# Substitutions in a nanobody against a Methylobacteriaceae histidine kinase

Target, a histidine kinase from Methylobacteriaceae (possibly a single domain of it): MSNVVPFLRRPAAPPVVVTDVVAVADDLFALLEQLELVSARAAAMGRPAREVERTVQNLLDAVTAVERALDCIGEGDEAGQAR

Starting binder, a nanobody (VHH): QVQLQESGGGLVQAGGSLRLSCAASGRTSSIFAIGWFRQAPGKEREFVATIIKKRGLTYYTDSVKGRFTISRDNAKNTVYLQMNSLKPDDTAVYYCAALLEAGKPIYDQEEYDYWGQGTQVTVSS

The predicted pose of the binder on its target:
């Protein structure tokens, strides 16, 4: 890496960022589905009530956090529309 | 500003069924969850069941699992508690309550923001 006109050349990058955003959103939806399944299993796991309640609450908080992440992804594309 | 009104309580024989309703009005779009709590004579109020409005996830206290089912009718802004295989120990005043804020403990009655007036359920042996 000696000298260089240190990488002033720029390839014509594909719109990888757009592809990455779609993949991230798809993964977040899949994650919600899994969190809901695990939450249902946790609610039925046959452990002391306090342990079940605390486990379920943390899983529900995770569902909420993923929903918030999905909301953030749409903000730049939906400027000018009421939500 | 959410108002909740319970209905459907009454007297029933052990082994019988009742369906309670919780009708919500006012700013119902702000509701995160609707829960049912009950208070038996001489006892503290306890959690029975809750449903998360957005995703329809349901949670129950152990003593009612398999016998009670919470469900919703979003068009009517109403949550139901179907109570089957009723026992004398289920005798209580049943309250519905609304939780507005996600992230608050759904099992803890002190976190619920709005409460109905209660409906009496009496299960005779």
């Amino acid at each position: 890496m000696s000298n260089v006109v240190p990488f002033l050349r720029r390839p014509a990058a594909p719109p990888v960022v757009v592809t990455d955003v779609v993949a991230v959103a798809d993964d977040l939806f899949a994650l919600l589905e899994q969190l809901e399944l695990v939450s249902a299993r946790a609610a039925a796991m046959g452990r002391p009530a306090r342990e079940v309640e605390r486990t379920v609450q943390n899983l529900l908080d995770a569902v909420t956090a993923v929903e918030r992440a999905l909301d953030c992804i749409g903000e730049g594309d939906e400027a000018g529309q009421a939500r | 500003q959410v108002q909740l009104q319970e209905s459907g309580g009454g007297l029933v024989q052990a082994g019988g069924s009742l369906r309670l309703s919780c009708a919500a009005s006012g700013r119902t779009s702000s509701i995160f969850a609707i829960g049912w709590f009950r208070q038996a004579p001489g006892k503290e109020r306890e959690f029975v069941a809750t449903i998360i409005k957005k995703r329809g996830l349901t949670y129950y206290t152990d003593s009612v699992k398999g016998r009670f089912t919470i469900s919703r009718d979003n068009a009517k802004n109403t949550v139901y508690l179907q109570m089957n295989s009723l026992k004398p120990d289920d005798t209580a005043v049943y309250y519905c309550a609304a939780l507005l804020e996600a992230g608050k403990p759904i099992y803890d009655q002190e976190e619920y923001d709005y409460w109905g007036q209660g409906t009496q359920v009496t299960v005779s042996s």

Residues are numbered sequentially along each chain, not by an antibody scheme. Nothing was measured at the bench; all structures and outcomes are computed predictions.

The site was a helical surface where the target's nonpolar L32, V56 and L60 lay among its acidic E36, E53 and E67. In the starting model, binder F32 (CDR1), I52 (CDR2) and I106 (CDR3) gathered around target L60. CDR2 also reached target E36, S39 and E67, while CDR3 met target E53, V56 and Q57. Binder framework residue K65 hydrogen-bonded to the backbone of target A43.

## Around target V56 and L60

Y59E, in CDR2, ranked far lower than the starting design and was dropped. The tyrosine had hydrogen-bonded to target S39 and rested against target V56, whereas the mutant could not be placed reliably on the target. Trading a ring for a charge beside a nonpolar side chain, on an already acidic surface, was a likely cause.

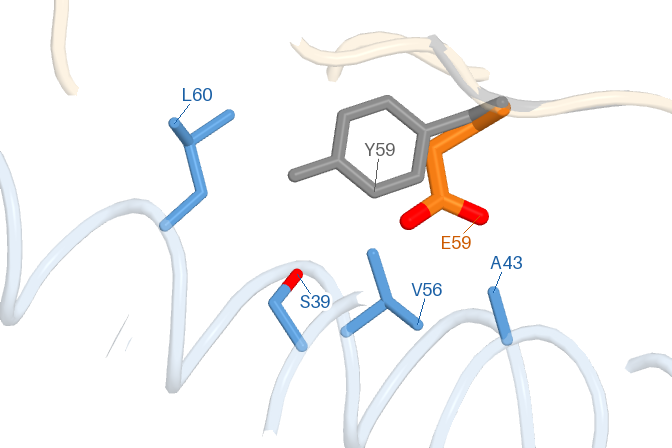
Y59E laid onto the earlier pose, with the old side chain gray, the new one orange, and target S39, A43, V56 and L60 blue. These views use one predicted model apiece and draw its polar contacts as dashes; only those that persist from model to model count as bonds in the text.

Y107F, in CDR3, was predicted to strengthen binding and became the working design. Both rings lay against target E53 and V56, so the contacts did not explain the gain. Possibly the tyrosine hydroxyl had been partly shielded from water without a hydrogen bond in return.

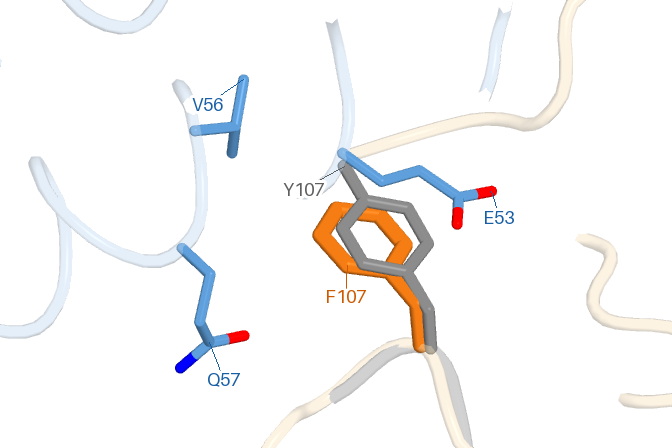
Y107F beside target E53, V56 and Q57.

With L57M, in CDR2, predicted affinity rose, and the substitution was kept alongside Y107F. Leucine had contacted only target E36; methionine retained that contact and extended to target L60 and V63. Its longer, unbranched chain seemed able to reach nonpolar surface that leucine had left uncovered.

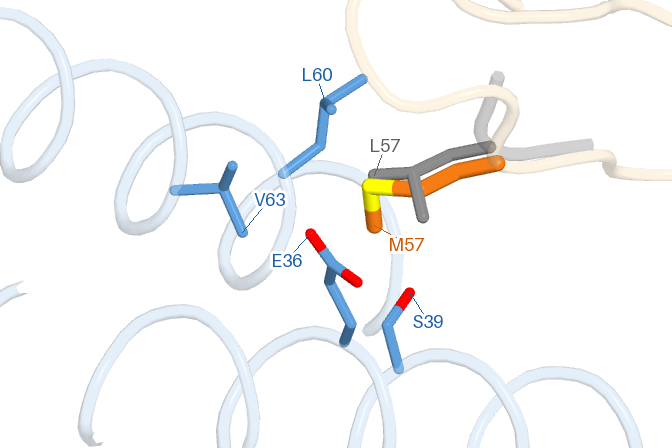
L57M with target E36, S39, L60 and V63.

I106T, in CDR3, was predicted to be severely damaging. Isoleucine had leaned on target L60 while its backbone hydrogen-bonded to target Q57, but the mutant yielded no trustworthy arrangement of the complex. Threonine is similarly branched but smaller and polar, which suggested that this position needed a hydrocarbon side chain.

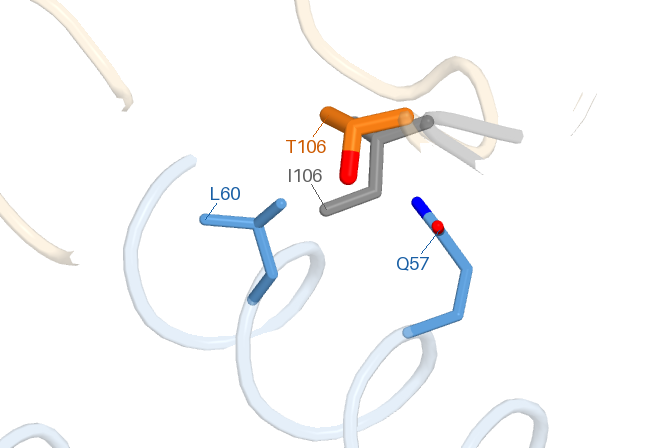
I106T laid onto the earlier pose, near target Q57 and L60.

L100V, also in CDR3, was predicted to be tolerated but offered no gain and was not kept. Neither leucine nor the shorter valine made a lasting contact with the target, consistent with the unchanged ranking.

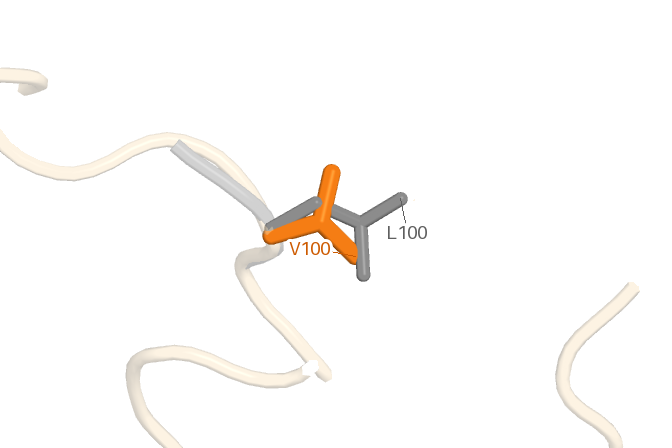
L100V, with no target residue near enough to be drawn.

F107M ranked lower than the working design. Phenylalanine had covered target E53 and V56, and methionine held on only to E53. A flexible chain apparently could not replace the broad face of a ring against the valine, although both side chains are nonpolar.

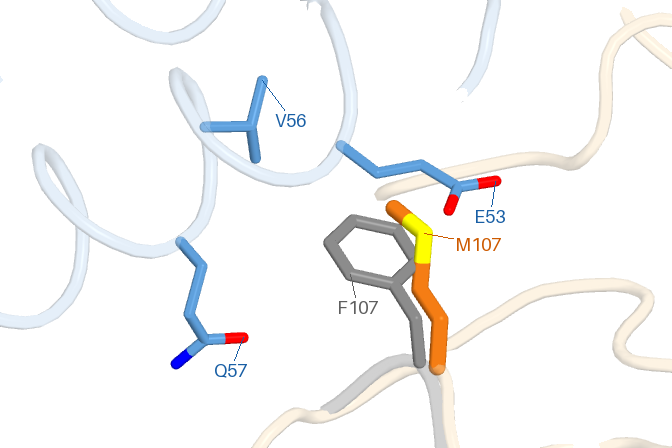
F107M near target E53, V56 and Q57.

## CDR2 and the target glutamates

M57E was predicted to weaken binding greatly. The glutamate still touched target E36, now bringing like charges together, and gave up methionine's contacts with target L60 and V63. Binder R55 also stopped packing against target E67, and binder Y59 lost its hydrogen bond to target S39. Repulsion and lost nonpolar contact probably combined to unsettle the loop.

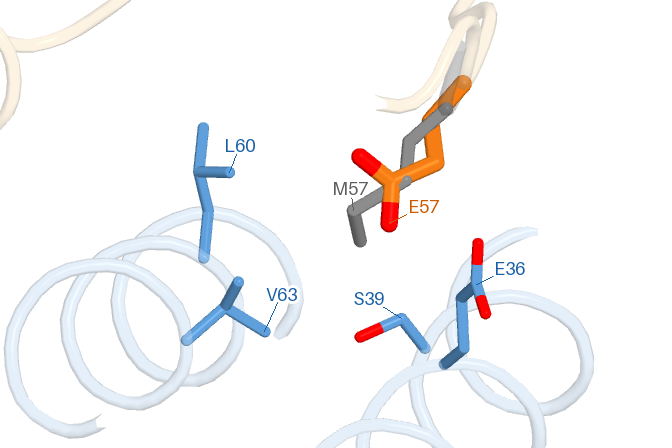
M57E among target E36, S39, L60 and V63.

Predicted affinity fell with K54H+G103P. In CDR2, histidine kept lysine's contact with target E67 and added a hydrogen bond to it. In CDR3, glycine had grazed target Q57 and D61, while proline grazed D61 and R68, and the backbone of binder A102 gained a hydrogen bond to target R68. These added bonds did not explain the decline, and this mutant alone could not assign it to either substitution.

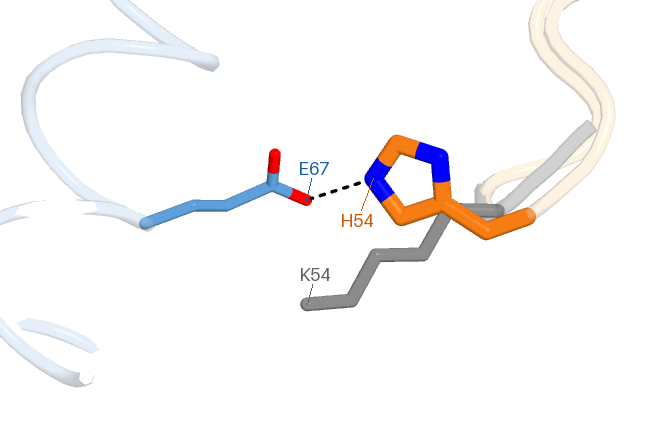
K54H next to target E67.

## The nonpolar patch and its margins

I52T+F107W ranked far lower. Threonine still met target L60, and tryptophan still met target E53 and V56, so the contacts offered no explanation. A polar group beside the target leucine or an oversized ring at binder position 107 could each have been costly, but neither was tested alone.

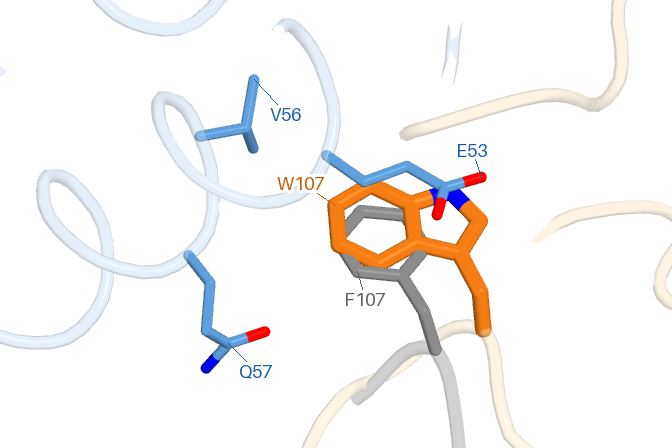
F107W with target E53, V56 and Q57.

S29L, in CDR1, left predicted affinity about where it was and was not adopted. Neither serine nor leucine engaged the target consistently, so the extra nonpolar surface presumably had no partner.

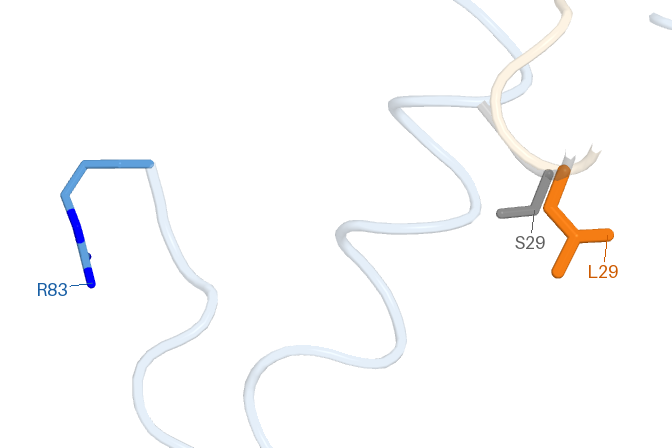
S29L shown with target R83.

G103V was predicted to be damaging. Glycine's glancing contacts with target Q57 and D61 gave way to equally faint ones with D61 and R68, and binder M57 lost touch with target V63. Glycine permits backbone angles that branched valine disfavors, so the cost may have come from the shape of CDR3.

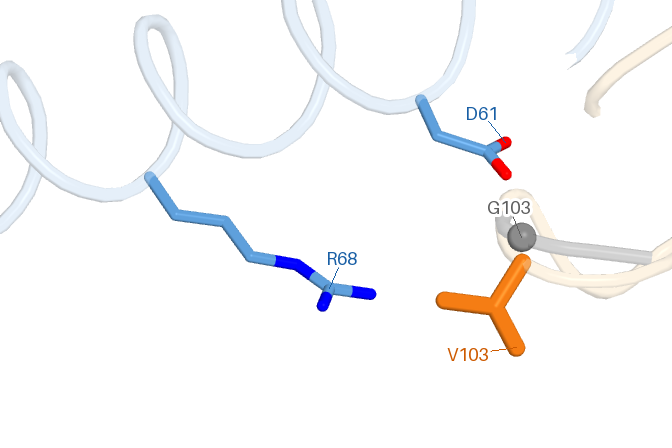
G103V near target D61 and R68.

With Y59I, predicted affinity fell steeply. Isoleucine kept the contact with target V56 and added one with target L60, but could not hydrogen-bond to target S39. Meanwhile, binder F32 and I52 both came away from target L60. Nonpolar character alone seemed insufficient here, and a branched chain in place of the flat ring may have shifted how the binder sat.

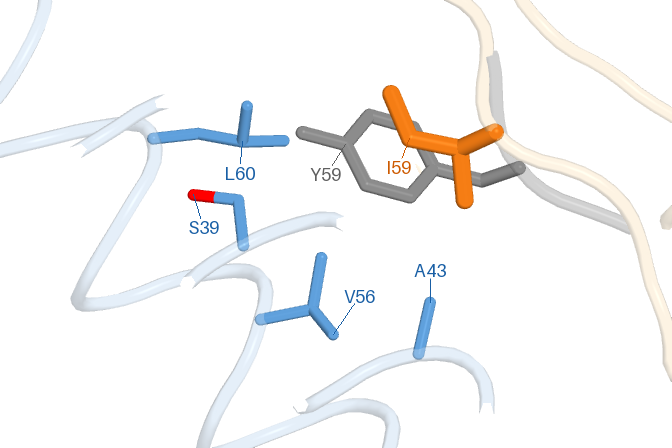
Y59I among target S39, A43, V56 and L60.

I106V ranked level with the working design, which retained isoleucine. Valine preserved both the backbone hydrogen bond to target Q57 and the contact with target L60. Because valine and threonine are nearly the same shape, this pointed to polarity, more than size, as the trouble with I106T.

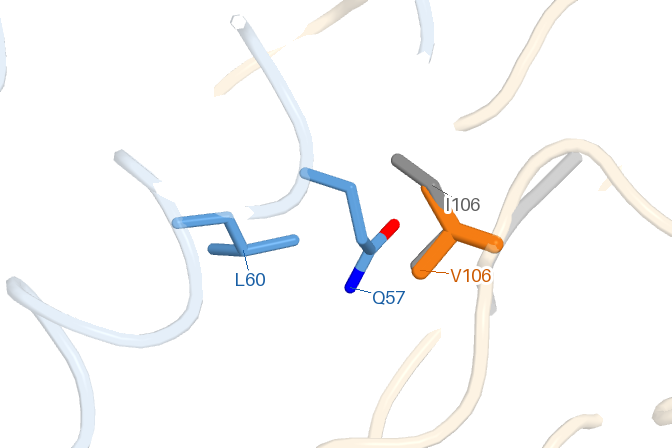
I106V beside target Q57 and L60.

I52A+F107Y was predicted to weaken binding. Alanine only brushed target L60, where isoleucine had sat firmly, while tyrosine kept the ring's contacts with target E53 and V56. Binder Y59 gained contact with target L60 but lost its hydrogen bond to target S39; binder M57 left target L60, and binder R55 lost its salt bridge to target E67. F107Y reversed an earlier gain and probably contributed, leaving the share of I52A uncertain.

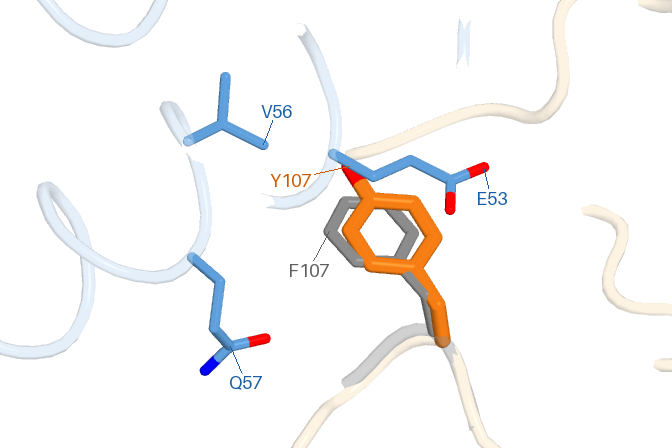
F107Y alongside target E53, V56 and Q57.

## Between target E36 and E67

R55Y, in CDR2, ranked far below the working design. Arginine had lain against target L32, E36 and E67, forming salt bridges with the glutamates. Tyrosine contacted target E36, V63 and E67 and hydrogen-bonded to E67, while binder M57 lost its hold on target L60 and V63. Binder K54 picked up a salt bridge to target E67, but this apparently could not replace a positive charge spanning the acidic pair.

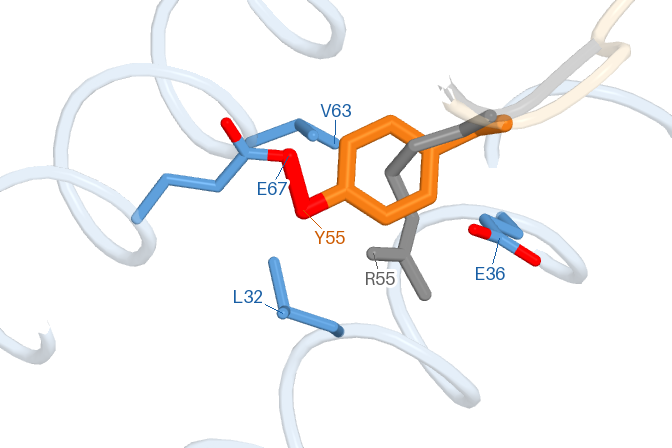
R55Y with target L32, E36, V63 and E67.

R55F was predicted to be highly damaging. Phenylalanine rested on target V63 and E67, abandoning target L32 and E36, and binder K54 again formed a salt bridge to target E67. With or without a hydroxyl, a neutral ring fared poorly, supporting the inference that arginine's charge and reach mattered.

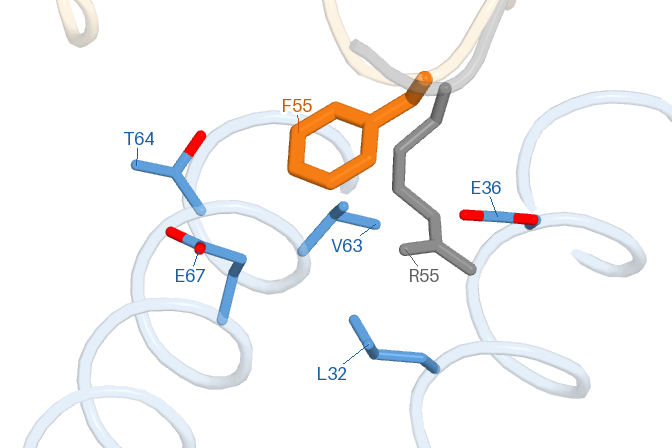
R55F with target L32, E36, V63, T64 and E67.

## Target S39 and the CDR3 edge

Y59F+P105R was predicted to be advantageous, and both substitutions joined the working design. Phenylalanine gave up the hydrogen bond to target S39 but nestled against target S39, A43 and V56. Read alongside Y59E and Y59I, this suggested that the ring mattered more than its hydroxyl. In CDR3, arginine only skimmed target Q57, as proline had, though its charge may have suited the acidic surface. Neither substitution was tested alone, so the gain belonged to the pair.

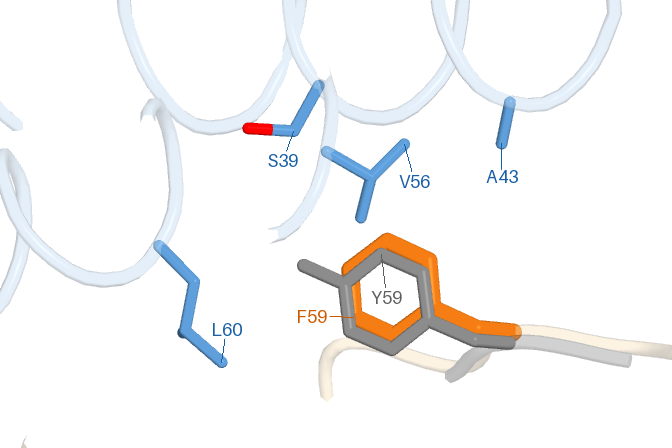
Y59F among target S39, A43, V56 and L60.

G103P, made alone on this working design, ranked far lower. Proline pressed against target D61, which glycine had scarcely reached. Binder A102 gained a backbone hydrogen bond to target R68 but lost its contact with target T64. As with valine, a restricted backbone was a plausible cause, and the result implicated proline in the earlier decline of K54H+G103P.

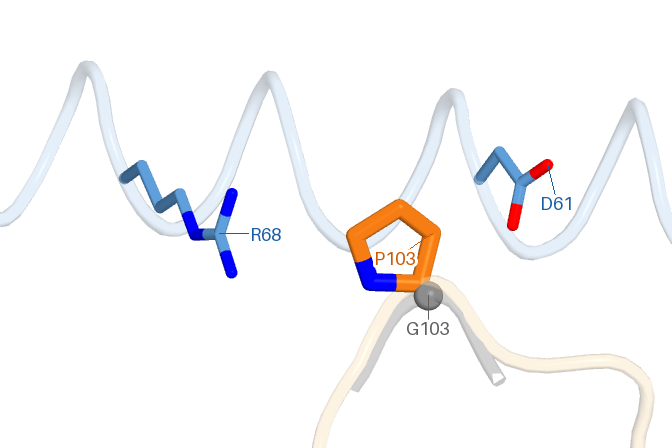
G103P beside target D61 and R68.

A102S+I106V was predicted to be tolerated, with no net benefit, and was not carried forward. Serine kept alanine's contact with target T64 and added a hydrogen bond to target R68, while valine matched isoleucine's contacts with target Q57 and L60. Binder F59 gained contact with target L60 as binder F32 lost it, and binder D108 came close to the like-charged target E53. The gains and losses may have cancelled.

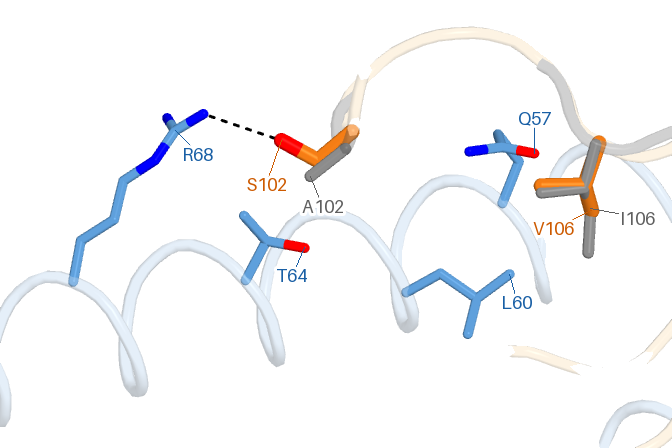
A102S+I106V with target Q57, L60, T64 and R68.

## The whole interface

The best design was L57M+Y59F+P105R+Y107F. It ranked far higher than the starting nanobody, although its interface was predicted with only moderate confidence.

Final sequence: QVQLQESGGGLVQAGGSLRLSCAASGRTSSIFAIGWFRQAPGKEREFVATIIKKRGMTFYTDSVKGRFTISRDNAKNTVYLQMNSLKPDDTAVYYCAALLEAGKRIFDQEEYDYWGQGTQVTVSS

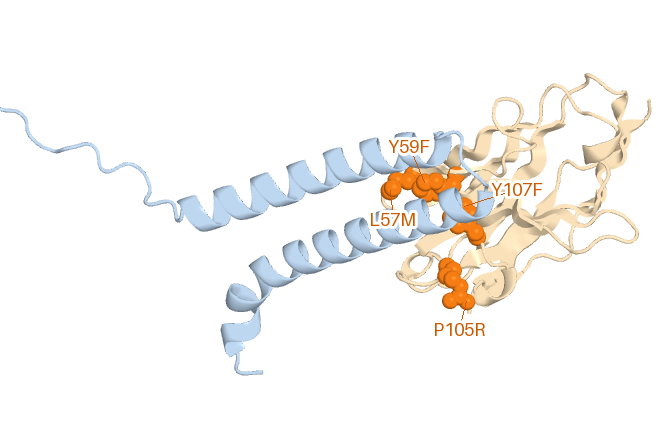
The final complex, with the target pale blue, the binder pale orange, and side chains that differ from the start as orange spheres.

The predictions favored a binder that covered target V56, L60 and V63 with nonpolar side chains and met target E36 and E67 with a positive charge. In CDR2, that meant arginine at 55 for the salt bridges, methionine at 57 for its reach, and an aromatic ring at 59, best as phenylalanine accompanied by R105. In CDR3, they favored glycine at 103, isoleucine or valine at 106, and phenylalanine at 107. Binder F32 and I52 completed the cover over target L60, though I52 was changed only in double mutants and F32 never.

The predictions disfavored glutamate at binder position 57 or 59, a branched chain at 59, neutral rings at 55, valine or proline at 103, threonine at 106, and methionine or tyrosine at 107. Substitutions at 29 and 100, which had no steady partner on the target, made little difference. No mutant that added a hydrogen bond ranked higher, so such a bond seemed a poor reason to give up nonpolar fit, complementary charge or loop flexibility.